# Substitutions in a minibinder against a DUF1795 domain-containing protein

An arginine stands at the end of a run of mostly acidic residues in one helix of this target, a DUF1795 domain-containing protein from a Marinimicrobia bacterium. The site also takes in several strands and loops, where aromatic and aliphatic side chains lie among polar ones. Every structure and binding outcome described here is a computed prediction, and none has been measured.

The target sequence is: MNMKRLPKYLFGVLSLFILTSGCENKPPPALSMASVRWVTYKNERVGYTLQYPVAYTLQTSQTGRDILFRHNGFPAMAINYTTKGEADERGLWADHKAAGEIKLADQSWKQYIYNHYDGPFYMRTVSYVIILDSKFLALEFRTQNEKADSLQQHILDSFALSR

The starting binder, 82 residues long, is: MVVLDNDNVRVRKFDGSIQITIKKEVPPNFIEKLILALYNNFGLYPRIRKLERREDGRIKSLILSVYVFNISEELLDFLRSL

This is the structural model for those sequences.
């Protein structure tokens, strides 16, 4: 993309400027690690478990393939289990910038990064993706940092396959 | 699966998300107004999937993606009216 065509991005910046006139539209502050109470989420259909903060509320699709974790309504974290083609079609990790690999739970996870607006908020999405049973399992985090923060890292470290 | 398809908008439903395609050209500030309406009225956090503009700033192509598990009739009515 050519930076000389900034009018599209300037509209986004102008929209952000207009949106920031309402300071109450900021995402809620991140949870403090020191006082987090952890809850285990188990997905029996796909076959994994992880820990998440009790302060998060969950929405689960009927198939169990999509899980959204909200903090005070904000989509702090999501899990999706898709083909690569569906992830691309939905604008998920598949068309985001590859950012290396990490080892987690004895698995090599591919990392993807995308900077974008989530509603009125400028956010970064960091996704961690593995192949599972011929599909892709992705853990998707919203952050304003370059990497997962310490709370998000705990969630990643708690991840385990149930098979 | 397509759950809404009229002259102005198409909505596709995936397992836990929808994709909103604006089928017509719209004024330059349409994106901001739509995003704020979805956020303020429905608590949704749409993400821009595709955005193309003409030289005059009018929006030629717009696709939004947003996590939605159950599409309320109110949300469908709002989208239908676009």
């Amino acid at each position: 993309m050519n930076m000389k065509r900034l009018p599209k991005y300037l509209f986004g910046v102008l929209s952000l400027f207009i949106l920031t006139s309402g300071c109450e539209n900021k995402p809620p502050p991140a949870l403090s690690m020191a006082s987090v109470r952890w809850v285990t989420y188990k997905n029996e259909r796909v076959g994994y478990t992880l820990q998440y903060p009790v302060a998060y509320t969950l929405q689960t699709s009927q198939t169990g393939r999509d899980i959204l974790f909200r903090h005070n309504g904000f989509p702090a974290m999501a899990i999706n289990y898709t083909t690569k083609g569906e992830a691309d079609e939905r604008g998920l990790w598949a068309d985001h910038k590859a950012a290396g690999e990490i080892k987690l739970a004895d698995q090599s996870w591919k990392q993807y990064i995308y900077n974008h607006y989530d509603g009125p908020f400028y956010m970064r999405t960091v996704s961690y993706v593995i192949i599972l049973d011929s599909k892709f399992l992705a853990l998707e985090f919203r952050t304003q940092n370059e990497k997962a923060d310490s709370l998000q890292q705990h969630i990643l470290d708690s991840f385990a396959l149930s098979r | 699966m397509v759950v809404l398809d009229n002259d102005n908008v198409r909505v596709r439903k995936f397992d836990g998300s929808i994709q909103i395609t604006i089928k017509k050209e719209v004024p330059p500030n349409f994106i901001e107004k739509l995003i704020l309406a979805l956020y303020n009225n429905f608590g949704l956090y749409p993400r821009i999937r595709k955005l193309e503009r003409r030289e005059d700033g009018r929006i030629k192509s717009l696709i939004l993606s947003v996590y939605v598990f159950n599409i309320s009739e109110e949300l469908l009515d709002f989208l239908r009216s676009l």

Each variant is made from the best design so far, called the parent, and is compared with it.

## 1. Y to I at position 67

The binder's Y67, on its fifth strand, rests against target L68 and A78 and forms a hydrogen bond with target E140. In the variant with isoleucine here, predicted recognition of the target is far poorer, and the starting design remains the parent.

Isoleucine only grazes target L68. Elsewhere, the backbones of binder G16 and I48 lose their hydrogen bonds to target D66 and Y114. A short, branched side chain probably cannot replace a ring that both covers a nonpolar patch and carries a hydroxyl to a polar partner.

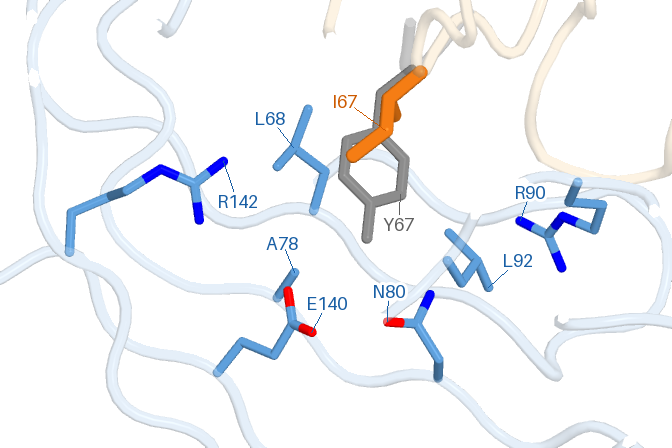
Y to I at position 67, with the old side chain in gray, the new one in orange and target residues, including L68, A78 and E140, in blue. Dashes in these pictures mark polar contacts in a single prediction; the text counts only contacts that most of the models share.

## 2. F to W at position 69

F69 sits in a binder loop and lies against target Q59, T60, S61, D66 and L68. As long as tryptophan takes its place, the binder is expected to underperform the parent by a wide margin, so the substitution is dropped.

The variant has no reliable modelled pose from which to read new contacts. One possibility is that the larger indole does not fit the space that accommodates a phenyl ring.

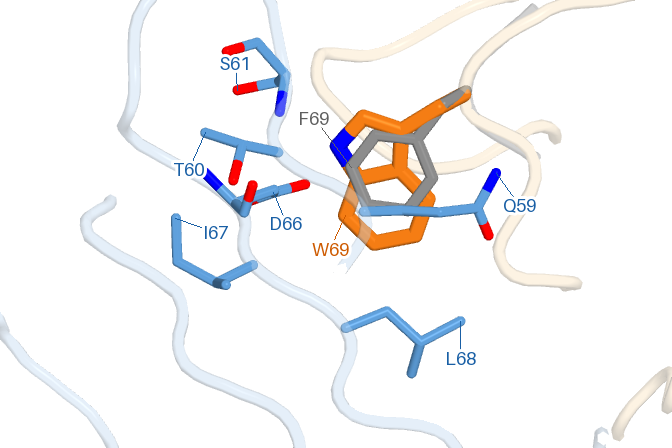
F to W at position 69, with the variant laid onto the parent's pose beside target Q59, T60, S61, D66 and L68.

## 3. R to Q at position 12 and Y to I at position 67

R12, on the binder's second strand, packs against target E89 and forms a salt bridge with it, while Y67 contacts target L68, A78 and E140. Together, these changes greatly decrease the binder's predicted affinity, and neither is kept.

The complex cannot be placed with confidence. Glutamine lacks the charge for a salt bridge, but isoleucine at position 67 is already very damaging alone, so the cost of losing R12 remains unknown.

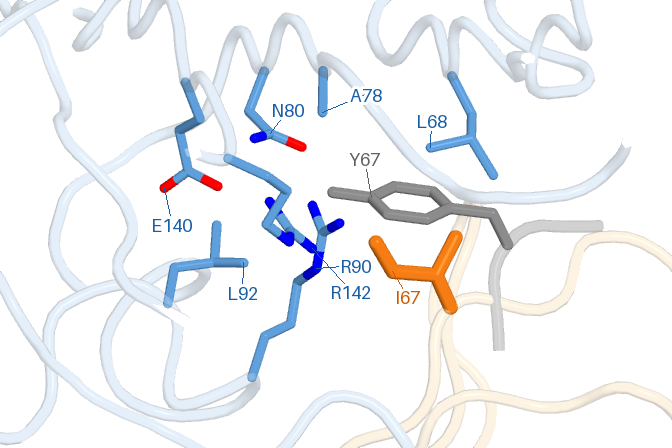
Y to I at position 67, one of this variant's two substitutions, near target L68, A78, N80 and E140.

## 4. R to I at position 47 and F to E at position 69

R47, on the binder's fourth strand, lies against target H116 and pairs with target E140, close to the like charge of target R142. Binder F69 covers the patch around target Q59 and L68. Once both substitutions are introduced, the modelled interaction weakens sharply, and the parent stands.

Again, no dependable pose emerges. Isoleucine removes a charge pair, and glutamate replaces a packed ring with a negative charge that would sit near target D66. Either or both could be responsible.

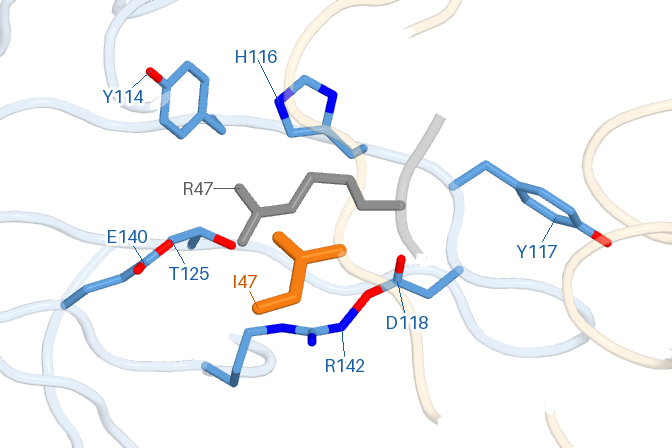
R to I at position 47, one of this variant's two substitutions, near target H116, E140 and R142.

## 5. S to E at position 17

S17, on the binder's third strand, makes a hydrogen bond with target R90, the arginine of the acidic helix. In the glutamate variant, predicted recognition of the target is better, and this design becomes the parent.

E17 both packs against R90 and forms a salt bridge with it. The longer side chain probably helps by adding contact surface along with a complementary charge. The gain comes even though binder R47 loses its salt bridge with target E140.

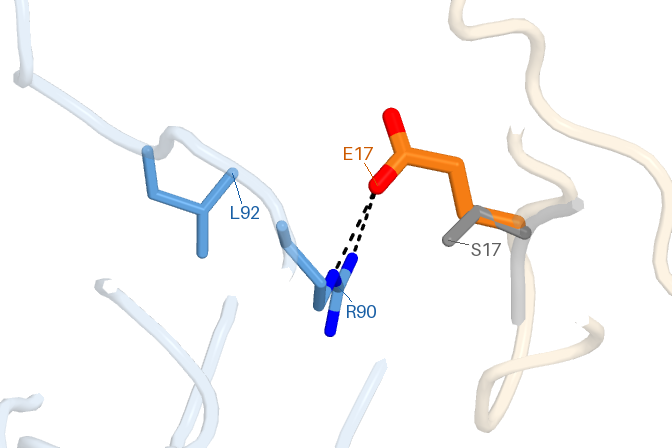
S to E at position 17, beside target R90 and L92.

## 6. Y to R at position 45

Y45, in a binder loop, nestles against target G73, F74, P75, D118 and F121. With arginine in its place, the binder is predicted to underperform the parent, which is retained.

R45 forms a salt bridge with target D118 and touches P75, G119 and F121, but loses G73 and F74. The pose shifts, and binder R49 gives up its hydrogen bond to the backbone of target D88. This largely nonpolar patch seems to suit a flat ring better than a flexible cation, even one that finds an acidic partner.

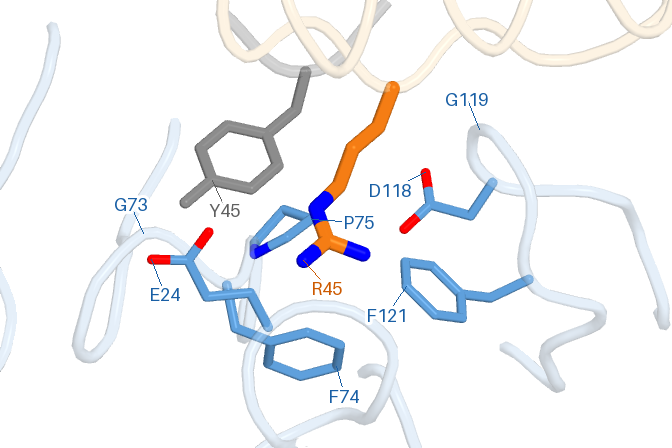
Y to R at position 45, among target G73, F74, P75, D118 and F121.

## 7. E to L at position 17

The parent's E17 lies along target R90 and pairs with its charge. The change to leucine greatly decreases the binder's computed affinity, so glutamate stays.

Leucine makes only glancing contact with target R90 and L92, and the binder moves. Binder R47 regains its salt bridge with target E140, to no avail. The likely problem is that leucine offers no polar bond to the charged helix and too little packing to compensate.

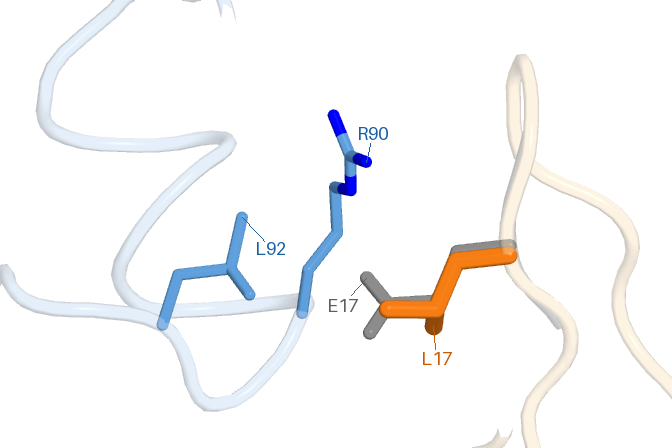
E to L at position 17, beside target R90 and L92.

## 8. R to E at position 47

In the current parent, R47 rests on target H116 and sits near the positive charge of target R142. Once glutamate is introduced, the predicted interaction weakens greatly, and the substitution is discarded.

E47 keeps the H116 contact and forms a salt bridge with R142. However, the pose shifts, and binder D15 and G16 lose their hold on target D66. Target E140 is also close by, so reversing the charge may merely exchange one repulsion for another while disturbing the fit elsewhere.

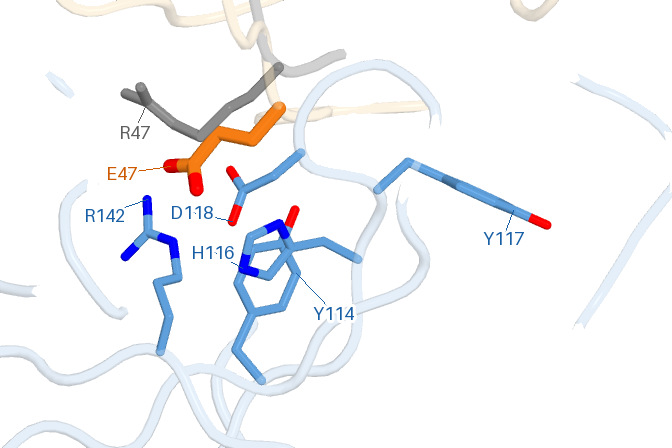
R to E at position 47, near target H116, D118 and R142.

## 9. Y to F at position 45

Binder Y45 packs against target G73, F74, P75, D118 and F121, with no hydrogen bond to the target. In the phenylalanine variant, computed recognition is better, and F45 joins E17 in the new parent.

Phenylalanine touches the same residues, so the contacts alone do not explain the gain. Plausibly the ring does the useful work, and removing the hydroxyl avoids the cost of partly burying an unpaired polar group.

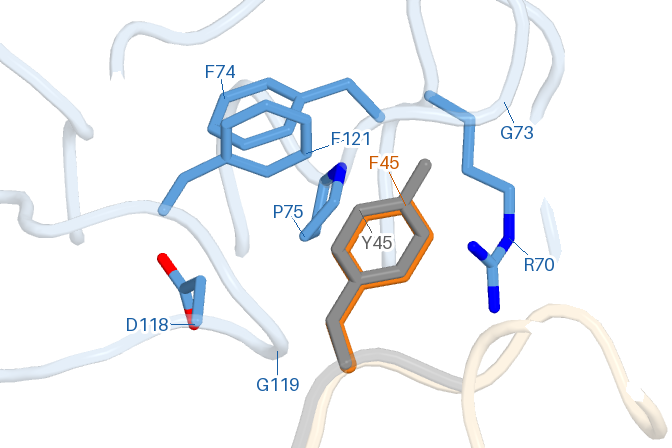
Y to F at position 45, among target G73, F74, P75, D118 and F121.

## 10. E to W at position 17 and V to R at position 26

Binder E17 packs and pairs with target R90, whereas V26, in a binder loop, has no consistent contact with the target. As long as both substitutions are included, the binder is expected to outbind the parent, and both are carried forward.

W17 spreads across target E86, E89 and R90 and forms a hydrogen bond with E86. Binder D15 gains hydrogen bonds to the backbone of target Q62 and T63, while binder F14 loses contact with E89 and R90. R26 stays clear of the target.

An indole can lie against long charged side chains while donating a hydrogen bond, which may explain why it suits a place where leucine does not. Tryptophan is the likelier contributor, but the paired change leaves the credit unresolved.

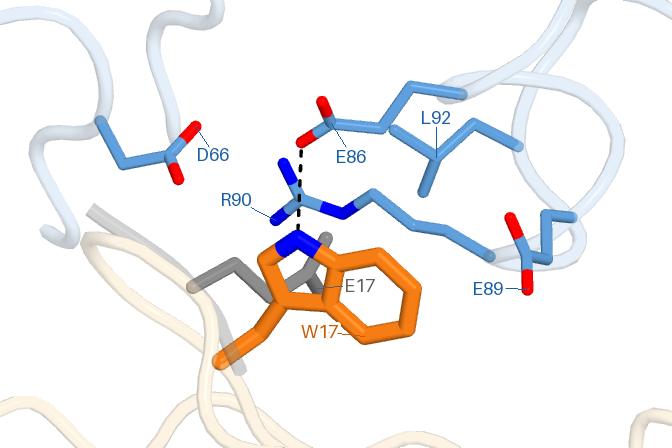
E to W at position 17, one of this variant's two substitutions, beside target E86, E89 and R90.

## 11. Y to W at position 67 and F to Y at position 69

Binder Y67 still rests on target L68 and A78, with its hydrogen bond now going to target N80. Binder F69 covers target Q59, T60, S61, D66 and L68. Enlarging both side chains greatly decreases predicted affinity, and the parent is unchanged.

W67 touches more of the target, reaching D66 and I67, but lacks the hydrogen bond to N80. Y69 loses target D66 and L68. The pose shifts, and binder W17 parts from target E86. The larger side chains may crowd the binder out of position, although their effects cannot be separated.

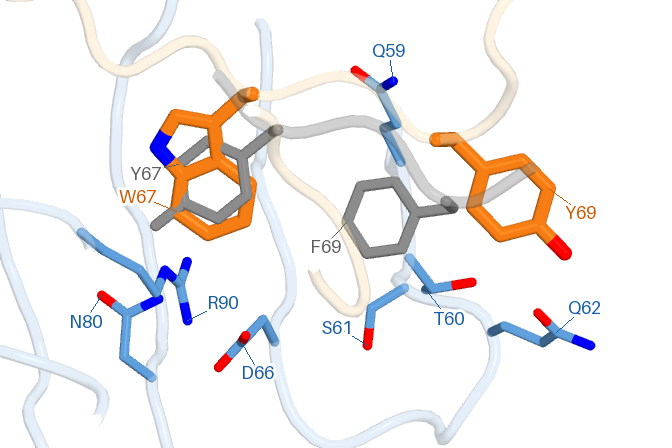
Y to W at position 67 and F to Y at position 69, near target Q59, T60, S61, D66 and N80.

## 12. W to S at position 17 and D to E at position 77

Binder W17 spans target E86, E89 and R90, while D77, in the binder's second helix, makes no lasting target contact. Once these substitutions are introduced, the computed interaction weakens markedly, and neither is adopted.

Serine makes only its original hydrogen bond to R90, and E77 does not engage the target. The binder shifts, and its D15 loses the bonds to the backbone of target Q62 and T63. Loss of the indole's broad contact is the probable cause, though two positions change here.

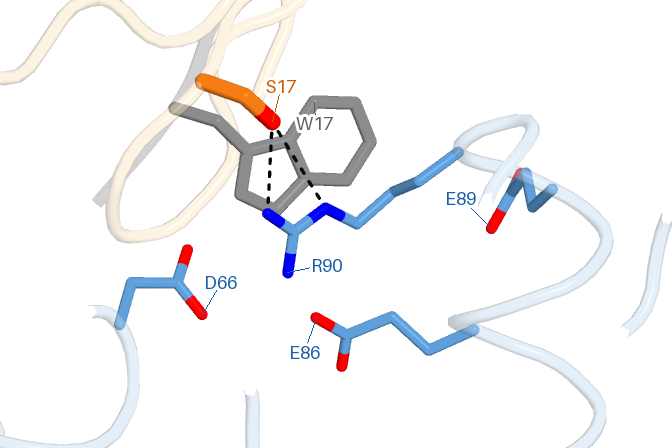
W to S at position 17, one of this variant's two substitutions, beside target E86, E89 and R90.

## 13. P to L at position 46

P46, in a binder loop, packs against target G119, and the two share a backbone-to-backbone hydrogen bond. In the leucine variant, predicted recognition is much poorer, so proline is retained.

Leucine merely brushes target Y117, and the bond to G119 disappears. In the shifted pose, binder F45 loses target F121, and binder R47 loses a hydrogen bond to the backbone of target G91. Proline's rigidity probably holds this stretch in a shape that positions both neighbors.

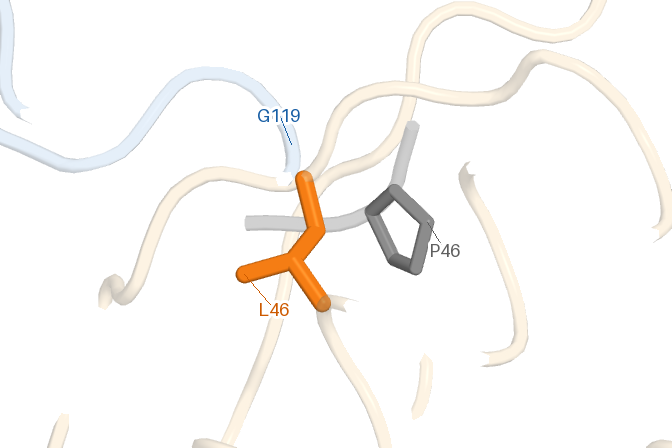
P to L at position 46, beside target G119.

## 14. N to F at position 40

N40, in the binder's first helix, has no stable contact with the target. With phenylalanine here, the binder is predicted to underperform the parent, and asparagine stays.

F40 reaches target V13, outside the main site, and binder Y39 gains contact with target F74. These added contacts do not account for the decline, but they show that touching more of the target need not improve a design.

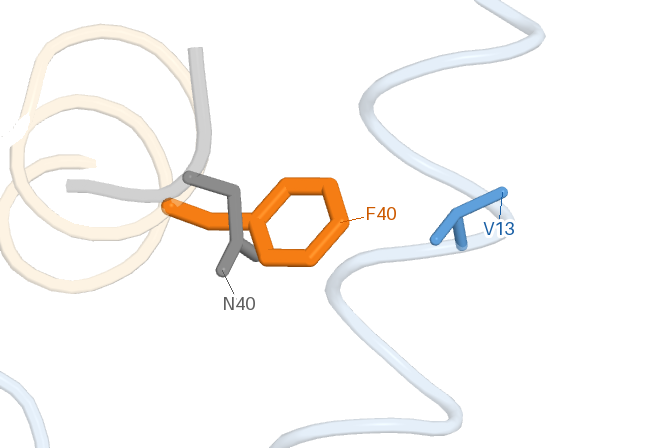
N to F at position 40, beside target V13.

## 15. D to E at position 77

Binder D77, in the second helix, has no regular partner on the target. Alone, the change to glutamate does not appreciably alter predicted affinity, and the parent is kept.

E77 preserves the charge and likewise makes no sustained contact. Because the parent is the same as in variant 12, this result points to the loss of W17 as the cause of that earlier decline.

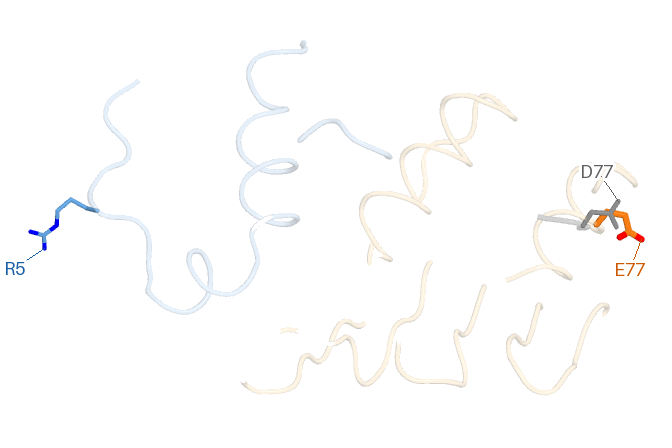
D to E at position 77, shown with target R5.

## What the target wants from a binder

The best design overall is variant 10, which carries W17, R26 and F45. It has a confidently modelled interface and is predicted to bind far better than the starting design.

Its sequence is: MVVLDNDNVRVRKFDGWIQITIKKERPPNFIEKLILALYNNFGLFPRIRKLERREDGRIKSLILSVYVFNISEELLDFLRSL

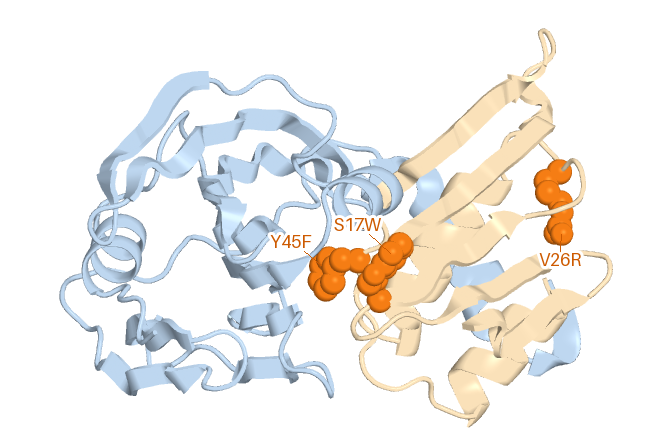
The final complex, with the target in pale blue, the binder in pale orange and the side chains that differ from the start as orange spheres.

At binder position 17, the predictions favor a side chain that both packs against target R90 and makes a polar bond to its helix. Glutamate does this, as does tryptophan in the best design, whereas serine offers less and leucine fares poorly. Position 45 does best with phenylalanine against target F74, P75 and F121, followed by proline at 46 to meet target G119 and arginine at 47 beside target H116 and E140. Tyrosine at 67 and phenylalanine at 69, both against target L68, are favored over every replacement tried, although several of those were tested only in pairs.

Binder R12, D15, Y39 and R49 also contact the target, but none is tested alone. The predictions argue against enlarging the ring at 69, shortening the side chain at 67, replacing the proline at 46 with leucine or adding a ring at 40. They also discourage seeking a new salt bridge at 45 or 47, where the added charge pair comes with a shifted pose and a poorer design.